The target is an FeS cluster biogenesis domain-containing protein from Gemella.

Target sequence: MANTDNQLILITDVAVGKFQEMLFDADKRDSYLKISIALEGTQMHYAIDIKDELEDGDKVLNFGDLKVLVNEEDELLLKGLEIDYVQDEYGSEFTLHNPNMIEIYDDEDGGCCGNGCCCG

Starting antibody Fv, numbered sequentially along each chain: VH: EVQLVESGGGLVQPKGSLKLSCAASGFDSLFSSTNWVRQAPGKGLEWVARINPPTSPYATYYADSVKDRFTISRDDSQSMLYLQMNNLKTEDTAMYYCVRETLLYSPRGFRIRKFYWGQGTLVTVSA VL: DIQMTQSTSSLSASLGDRVTISCRASQDIGKYLNWYQQKPDGTVKVLIYYANNLHSGVPSRFSGSGSGTDYSLTISNLEQEDIATYFCQQINTFRLTFGGGTKLEIK

This is the structural model for those sequences.
């Protein structure tokens, strides 16, 4: 786990490395990675963007040389967020989840799995 | 607010060329992939081309029907997306849509791919 | 490529009705499916993303469901403005494929 100025959000060392690699490849090594809240329909989501400047209320979290922006208005919903980068037989991707929010939000309202059954 | 505005459509003769543009605003493109999707008159929607963000680094993909004739590109410094269309055929006549993707992440770890569509620009290829 | 099939090409219903439009994928797409509304003027709007999430500004009378290979869009309390063609689209791969569309008319 990258562990610098980051008590709000956990980002694994693998994920930090991948974000840095992406920023370097895009010639954006001095940019900030901003993590924010997006509300879509009835559910809250996290969004990741690249920013060149801070906005009012932004705080900088440092993960080595990776600079991450979070806005103070979002702190409650971001607290405990865990970010990882995983590879499997279907590809590789960043994963985000927040154990603190699982008790508050459902991830599905009753859709069915294969064979026409509903998943629990 | 996310906005996508296509331009550059028009009337062109077979074997001619045309360059479509898409101006994007309202989000940073570094994590966004972009597609062109078209719809011939009276027909369904057909995916045409995709360009990945700089982090993948700008990998491009094309439908077989346009491969080697069309080129997708992007200029992230100006938030512009392009589709260069060469050796045009009458079957390329369609409304062309710029379709951009952003990613959202649920607290339970699911990744949501969310798409935004422009209004379309009409390309007519006729003798 | 993943093929998307909407078995019903057109559908006629009355105002206030509940209608369901079906979409089937040739293989499991893991809820990576969107629903679109295309108005007669050609305007395309995203209704549903990731099988069952409403896009911003979409009325709550729209809902999506399904998983695996079978998906559906439900419109409850049908209104005149819902006259449109509805497309499903898989987004499990970078090569996006669309269903053939279901044209909804109000009788």
């Amino acid at each position: 786990m990258a562990n610098t100025d980051n008590q709000l959000i956990l980002i694994t060392d693998v994920a930090v490395g991948k974000f840095q690699e992406m920023l370097f490849d895009a010639d954006k090594r001095d940019s900030y990675l901003k993590i924010s809240i997006a509300l879509e329909g009835t559910q809250m989501h996290y969004a990741i963007d690249i920013k060149d400047e801070l906005e009012d209320g932004d705080k900088v979290l440092n993960f080595g040389d990776l600079k991450v922006l979070v806005n103070e208005e979002d702190e409650l919903l971001l607290k405990g967020l865990e970010i990882d980068y995983v590879q499997d037989e279907y590809g590789s991707e960043f994963t985000l989840h927040n154990p603190n929010m699982i008790e508050i939000y459902d991830d599905e309202d009753g859709g069915c799995c294969g064979n026409g059954c509903c998943c629990g | 607010e996310v906005q996508l505005v296509e331009s550059g459509g028009g009337l062109v003769q077979p074997k001619g060329s045309l360059k479509l543009s898409c101006a994007a605003s309202g989000f940073d493109s570094l994590f966004s992939s972009t597609n062109w999707v078209r719809q011939a008159p009276g027909k369904g929607l057909e995916w045409v081309a995709r360009i990945n963000p700089p982090t993948s680094p700008y990998a491009t993909y094309y439908a077989d029907s346009v491969k080697d004739r069309f080129t997708i590109s992007r200029d992230d410094s100006q938030s512009m997306l392009y589709l260069q269309m060469n050796n045009l055929k009458t079957e390329d006549t369609a409304m062309y849509y710029c379709v951009r993707e952003t990613l959202l992440y649920s607290p339970r770890g699911f990744r949501i791919r969310k798409f935004y569509w422009g209004q379309g620009t009409l390309v007519t290829v006729s003798a | 490529d993943i093929q998307m099939t909407q078995s019903t090409s057109s559908l006629s219903a009355s105002l206030g009705d509940r209608v369901t439009i079906s979409c089937r994928a040739s293989q499991d797409i893991g809820k990576y499916l969107n629903w679109y509304q295309q108005k007669p003027d050609g305007t395309v709007k995203v209704l549903i993303y990731y099988a069952n999430n409403l896009h911003s500004g979409v009325p709550s009378r729209f809902s999506g469901s399904g998983s695996g290979t079978d998906y559906s869009l439900t419109i409850s309390n049908l209104e005149q403005e819902d006259i449109a063609t509805y497309f499903c689209q898989q987004i499990n791969t970078f090569r996006l494929t669309f269903g053939g569309g279901t044209k909804l008319e109000i009788k």

The structures and outcomes described here are all computed predictions, untested by experiment.

In the first parent, the starting design, heavy L104 in CDR-H3 rests against target A38, E40, H45 and A47. Is L104I harmful or helpful?

Prediction: Very harmful, apparently. The mutant cannot be reliably placed on the target. Isoleucine branches closer to the backbone than leucine and may fit poorly against these strands.

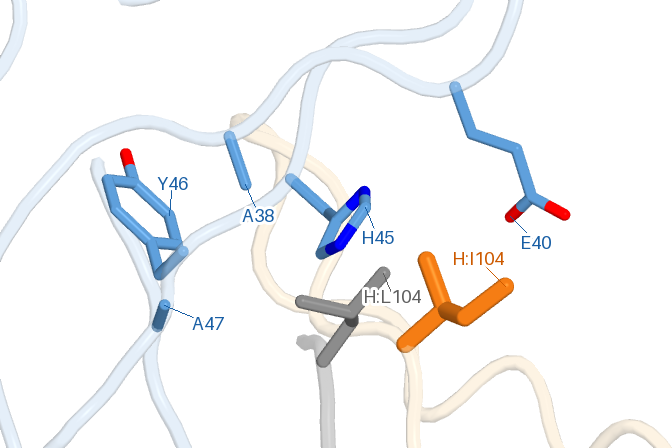
Heavy L104I near target A38, E40, H45 and A47, with the old side chain gray, the new one orange and target residues blue. The close-ups each come from a single predicted structure, whose polar contacts are dashed; only those that persist from model to model count as bonds in the text.

Heavy L30 in CDR-H1 touches target A26 and I50. Is binding worse or better with L30Y?

Prediction: Neither; modelled binding is about unchanged, and the parent stays. The antibody repositions, and the tyrosine keeps I50 while trading A26 for K28, suggesting room for a ring.

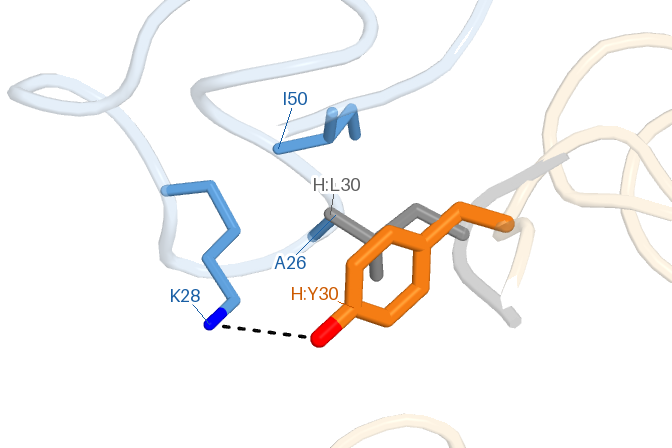
Heavy L30Y with target A26, K28 and I50.

Light Y49, a framework residue, lies against target E40. Would Y49E tighten or loosen the grip on the target?

Prediction: Loosen it. No dependable binding arrangement emerges, plausibly because glutamate removes the aromatic surface and brings a negative charge to E40.

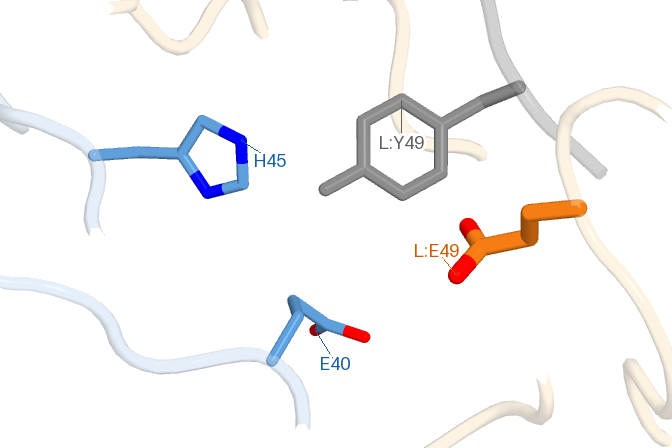
Light Y49E with target E40 and H45.

Heavy W105 would replace a CDR-H3 tyrosine that touches target Y46, I48 and L96 and forms a backbone hydrogen bond with Y46. Is this Y105W mutant a stronger binder?

Prediction: Yes, stronger in the model, and it becomes the parent. Tryptophan keeps the same partners, and its larger ring probably fills this hydrophobic patch more fully. Elsewhere, light Y32 gains a hydrogen bond to target C113, while heavy F31 loses target L33 and I50.

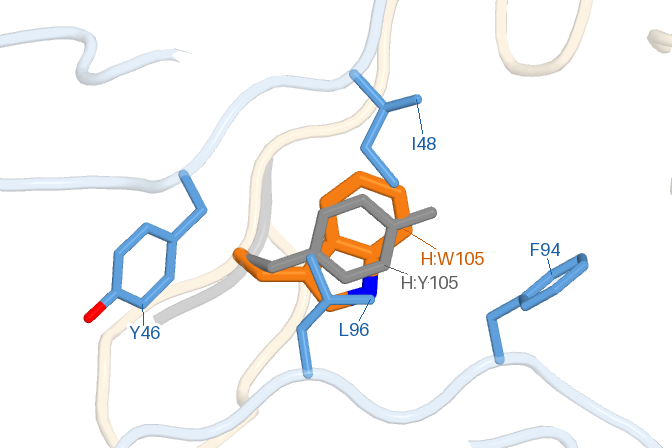
Heavy Y105W with target Y46, I48, F94 and L96.

Heavy D28 in CDR-H1 sits against the like-charged target D49, and heavy L104 touches target A38, H45 and A47. Does combining D28T and L104Y gain or lose affinity compared with the parent?

Prediction: It gains predicted affinity, and both substitutions are carried forward. T28 removes the charge conflict and hydrogen-bonds to the backbone of target I48. Y104 keeps leucine's partners and, like leucine, lacks isoleucine's early branch. Heavy R108 also gains a salt bridge to target D106. Either substitution could be responsible.

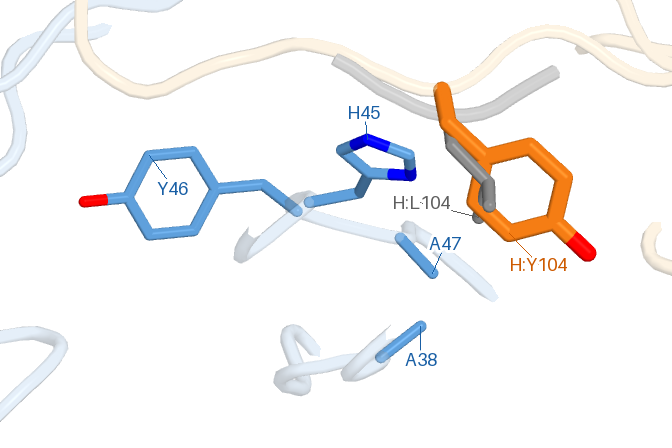
Heavy L104Y with target A38, H45, Y46 and A47.

Heavy K114 in CDR-H3 forms a salt bridge with target E40, and light Y50 in CDR-L2 touches target D109. How do K114I and Y50M together affect complex formation?

Prediction: Complex formation is predicted to be disfavoured. The antibody shifts, I114 meets E40 without pairing with its charge, and M50 finds no lasting partner. Either loss could explain the decline.

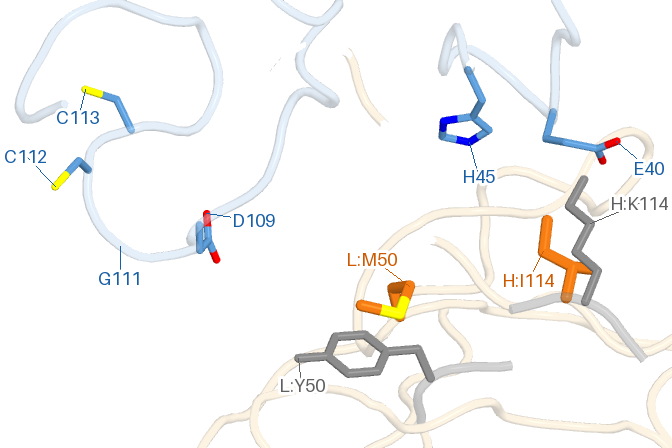
Heavy K114I and light Y50M with target E40, H45 and D109.

Heavy S29 grazes target I50, heavy T55 in CDR-H2 touches target M22 and F94, and heavy F110 in CDR-H3 meets target C118. Are S29F, T55W and F110H together harmful or helpful?

Prediction: Neither, apparently, so they are not kept. W55 adds target Y85 and a hydrogen bond to S92, and H110 hydrogen-bonds to target D107. However, F29 has no regular partner and heavy T28 loses its hydrogen bond, so gains and losses may cancel.

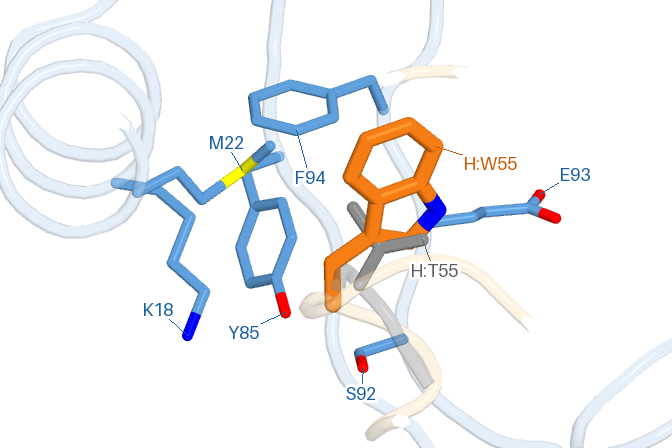
Heavy T55W with target M22, Y85, S92 and F94.

Heavy R108 in CDR-H3 touches target I102 and forms a salt bridge with target D106. Is binding worse or better with R108D?

Prediction: Neither; computed binding stays about level, and the parent is retained. The antibody resettles with the aspartate just brushing target H97. This salt bridge seems dispensable, perhaps because that stretch of the target can adjust.

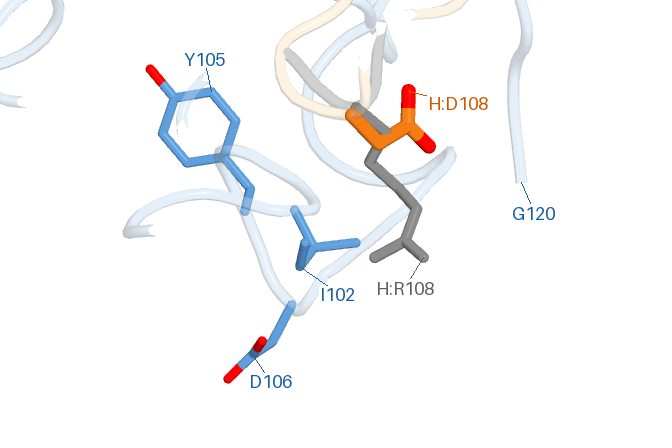
Heavy R108D with target I102, Y105 and D106.

Heavy P107 in CDR-H3 nestles among target M44, Y46, M101 and Y105, with a backbone hydrogen bond to N98. Light K31 in CDR-L1 has no consistent partner. Would P107Y with K31R tighten or loosen the grip?

Prediction: Loosen it, by a large predicted margin. The new tyrosine loses target Y46 and the N98 bond, while R31 remains unengaged. Proline's compact, rigid ring probably suits this site, although the substitutions are not tried separately.

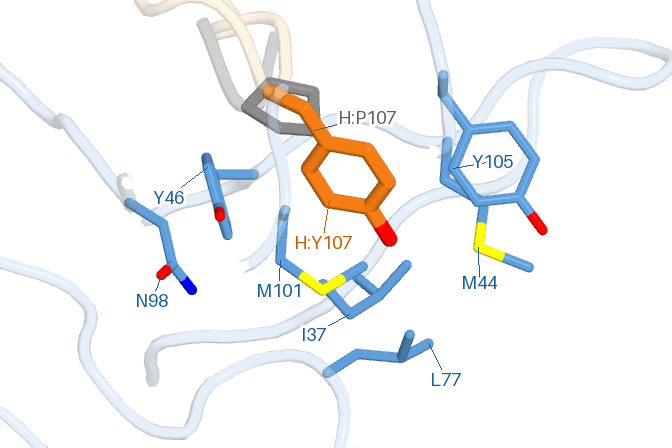
Heavy P107Y with target M44, Y46, N98, M101 and Y105.

Heavy G109 in CDR-H3 skims target L96, H97 and C118, heavy K114 pairs with target E40, and light G30 in CDR-L1 makes no stable contact. Is the mutant with G109V, K114R and G30F a stronger binder?

Prediction: No, it is expected to be much weaker, and no credible complex is modelled. Valine may crowd the target or strain a turn that needs glycine, but the other substitutions could contribute.

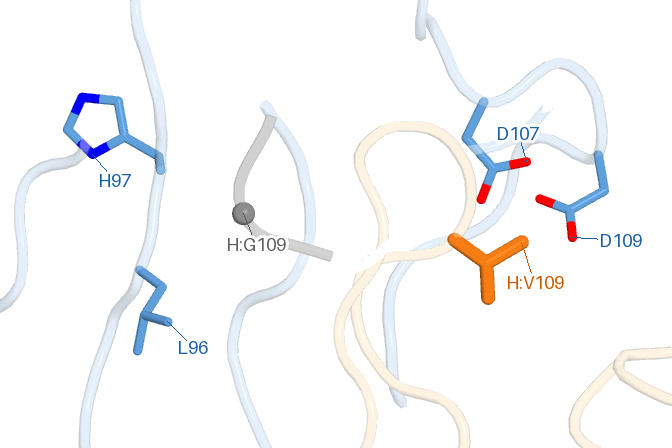
Heavy G109V, overlaid on the parent's pose, with target L96, H97, D107 and D109.

Light N92 in CDR-L3 makes glancing contact with target N115. Does N92I gain or lose affinity compared with the parent?

Prediction: It loses predicted affinity. Isoleucine only brushes target G114, and the antibody moves, costing heavy T28 its hydrogen bond and heavy T55 its contact with target F94. The slight local contacts do not explain this well.

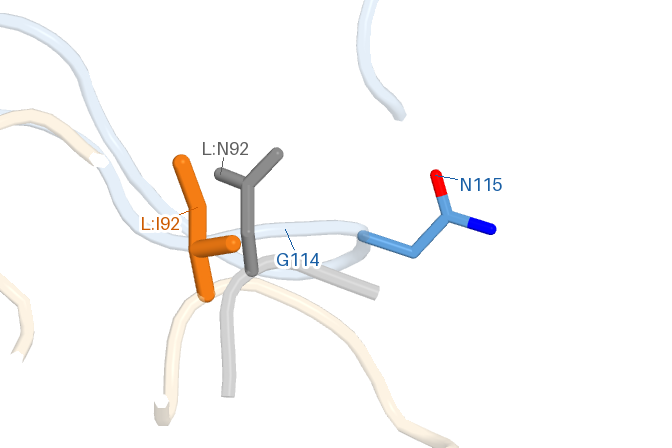
Light N92I with target G114 and N115.

Heavy P57 in CDR-H2 has no regular partner, heavy R108 contacts target I102 and D106, and light Y32 in CDR-L1 touches target C112. How do P57D, R108G and Y32R together affect complex formation?

Prediction: Complex formation is predicted to be favoured, making this mutant the parent. D57 stays unengaged, and R32 lightly touches target G111, C112 and C117. The G108 backbone and heavy S106 both hydrogen-bond to target D106, and light K31 gains a salt bridge to target D109, though heavy T28 loses its hydrogen bond. Glycine may let the loop settle closer, and R32 may suit the acidic tail, but neither effect is isolated.

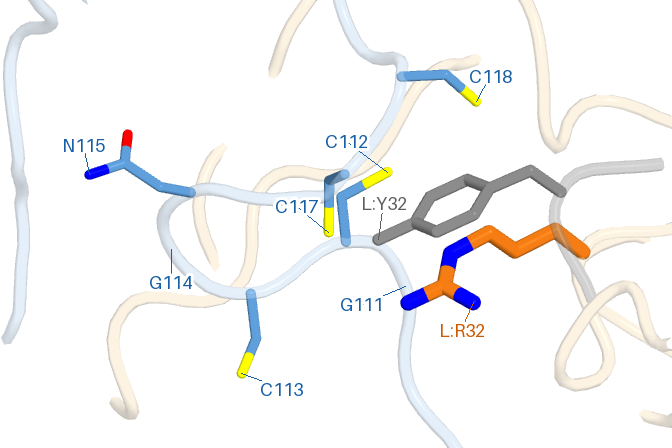
Light Y32R with target G111, C112 and C117.

Heavy F31 in CDR-H1 lies against target I48 and F94, and heavy T55 against target M22. Are F31L and T55A together harmful or helpful?

Prediction: Neither, apparently, and the parent stands. L31 keeps both partners and adds M22, while A55 touches F94 and hydrogen-bonds through its backbone to target Y85. Losing the hydrogen bonds to target D106 may offset these gains.

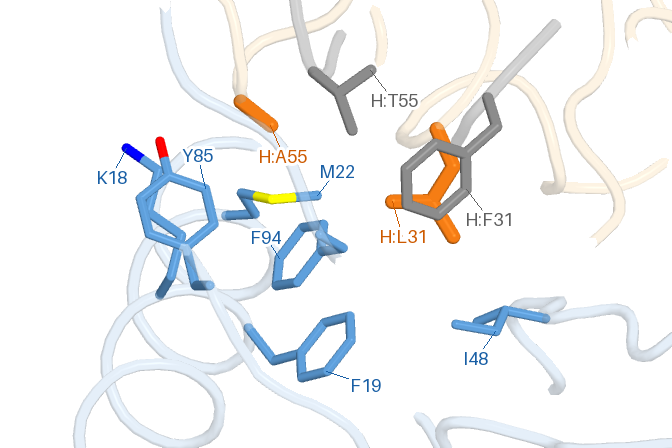
Heavy F31L and T55A with target M22, I48, Y85 and F94.

Heavy F31 touches target I48 and F94, heavy P54 in CDR-H2 has no persistent contact, and heavy K114 forms a salt bridge with target E40 and a hydrogen bond with H45. Is binding worse or better with F31L, P54I and K114I?

Prediction: Worse, in the model. The antibody shifts, L31 trades F94 for target M22, and I54 reaches target E21, M22 and D25. I114 still touches E40 but loses both polar bonds. It is a likely cause, since the earlier K114I mutant also declines, but it is never tried alone.

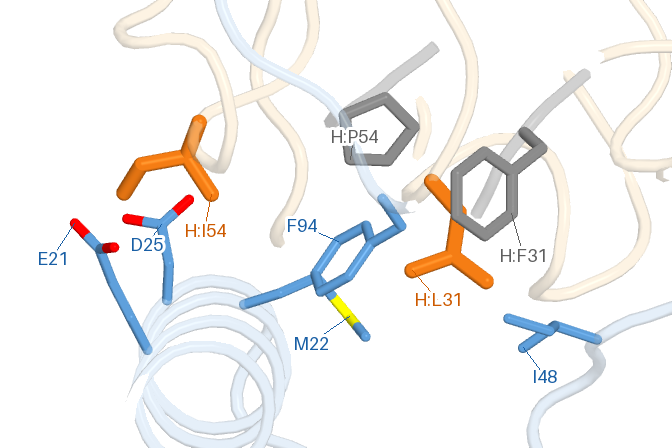
Heavy F31L and P54I with target E21, M22, D25, I48 and F94.

Heavy R111 in CDR-H3 forms a salt bridge with target E93 and hydrogen bonds to the backbone of target C112 and G114. Would R111P tighten or loosen the grip?

Prediction: Loosen it, greatly. Proline loses these bonds and merely grazes target G111 and C112, while the antibody moves and heavy P107 loses target Y46 and I102. With neither a charge nor a backbone NH, proline probably cannot hold this region together.

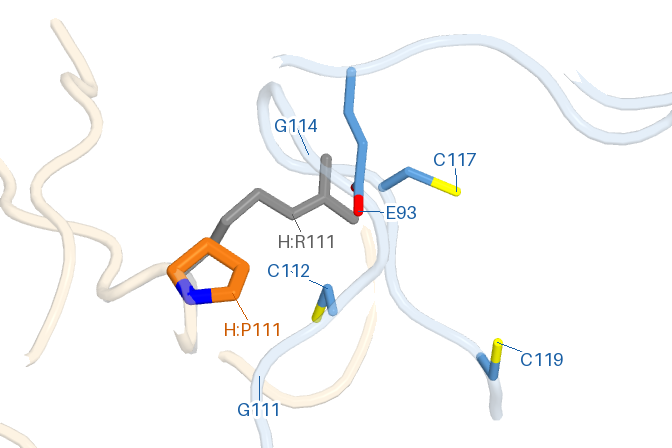
Heavy R111P with target E93, G111, C112 and G114.

The best design carries heavy D28T, P57D, L104Y, Y105W and R108G, plus light Y32R. It is predicted to bind far better than the starting design, with moderate confidence in the modelled interface.

Final sequence: VH: EVQLVESGGGLVQPKGSLKLSCAASGFTSLFSSTNWVRQAPGKGLEWVARINPPTSDYATYYADSVKDRFTISRDDSQSMLYLQMNNLKTEDTAMYYCVRETLYWSPGGFRIRKFYWGQGTLVTVSA VL: DIQMTQSTSSLSASLGDRVTISCRASQDIGKRLNWYQQKPDGTVKVLIYYANNLHSGVPSRFSGSGSGTDYSLTISNLEQEDIATYFCQQINTFRLTFGGGTKLEIK

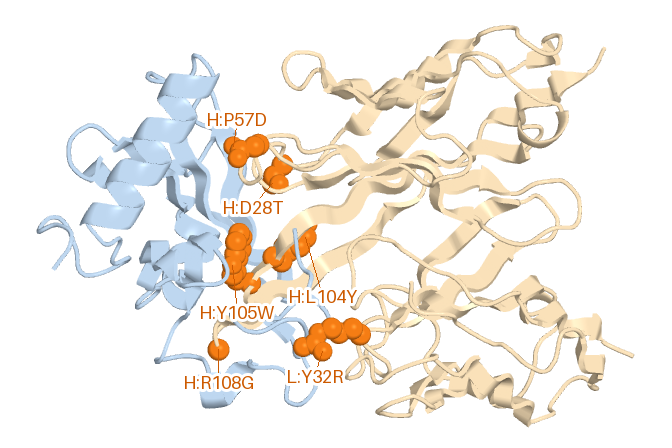
The final complex, with the target pale blue, the antibody pale orange and the side chains that differ from the start as orange spheres.

What does this target want from a binder?

The predictions favour an interface carried by CDR-H3. Heavy 105 does better with tryptophan than tyrosine against target Y46, I48 and L96. Heavy 104 accepts leucine or tyrosine over target H45 and A47, but not isoleucine. Heavy R111 is favoured for its bonds to target E93 and the cysteine-rich tail. On evidence from combined substitutions only, the predictions also favour proline at heavy 107, glycine at heavy 109, lysine at heavy 114 facing target E40, and neutral threonine at heavy 28 beside target D49.

Heavy 30 and 108 appear more forgiving, and extra contacts from heavy 54 or 55 bring no net gain in the combinations tried. The predictions argue against an acid at light 49 near target E40, isoleucine at light 92 and proline at heavy 111.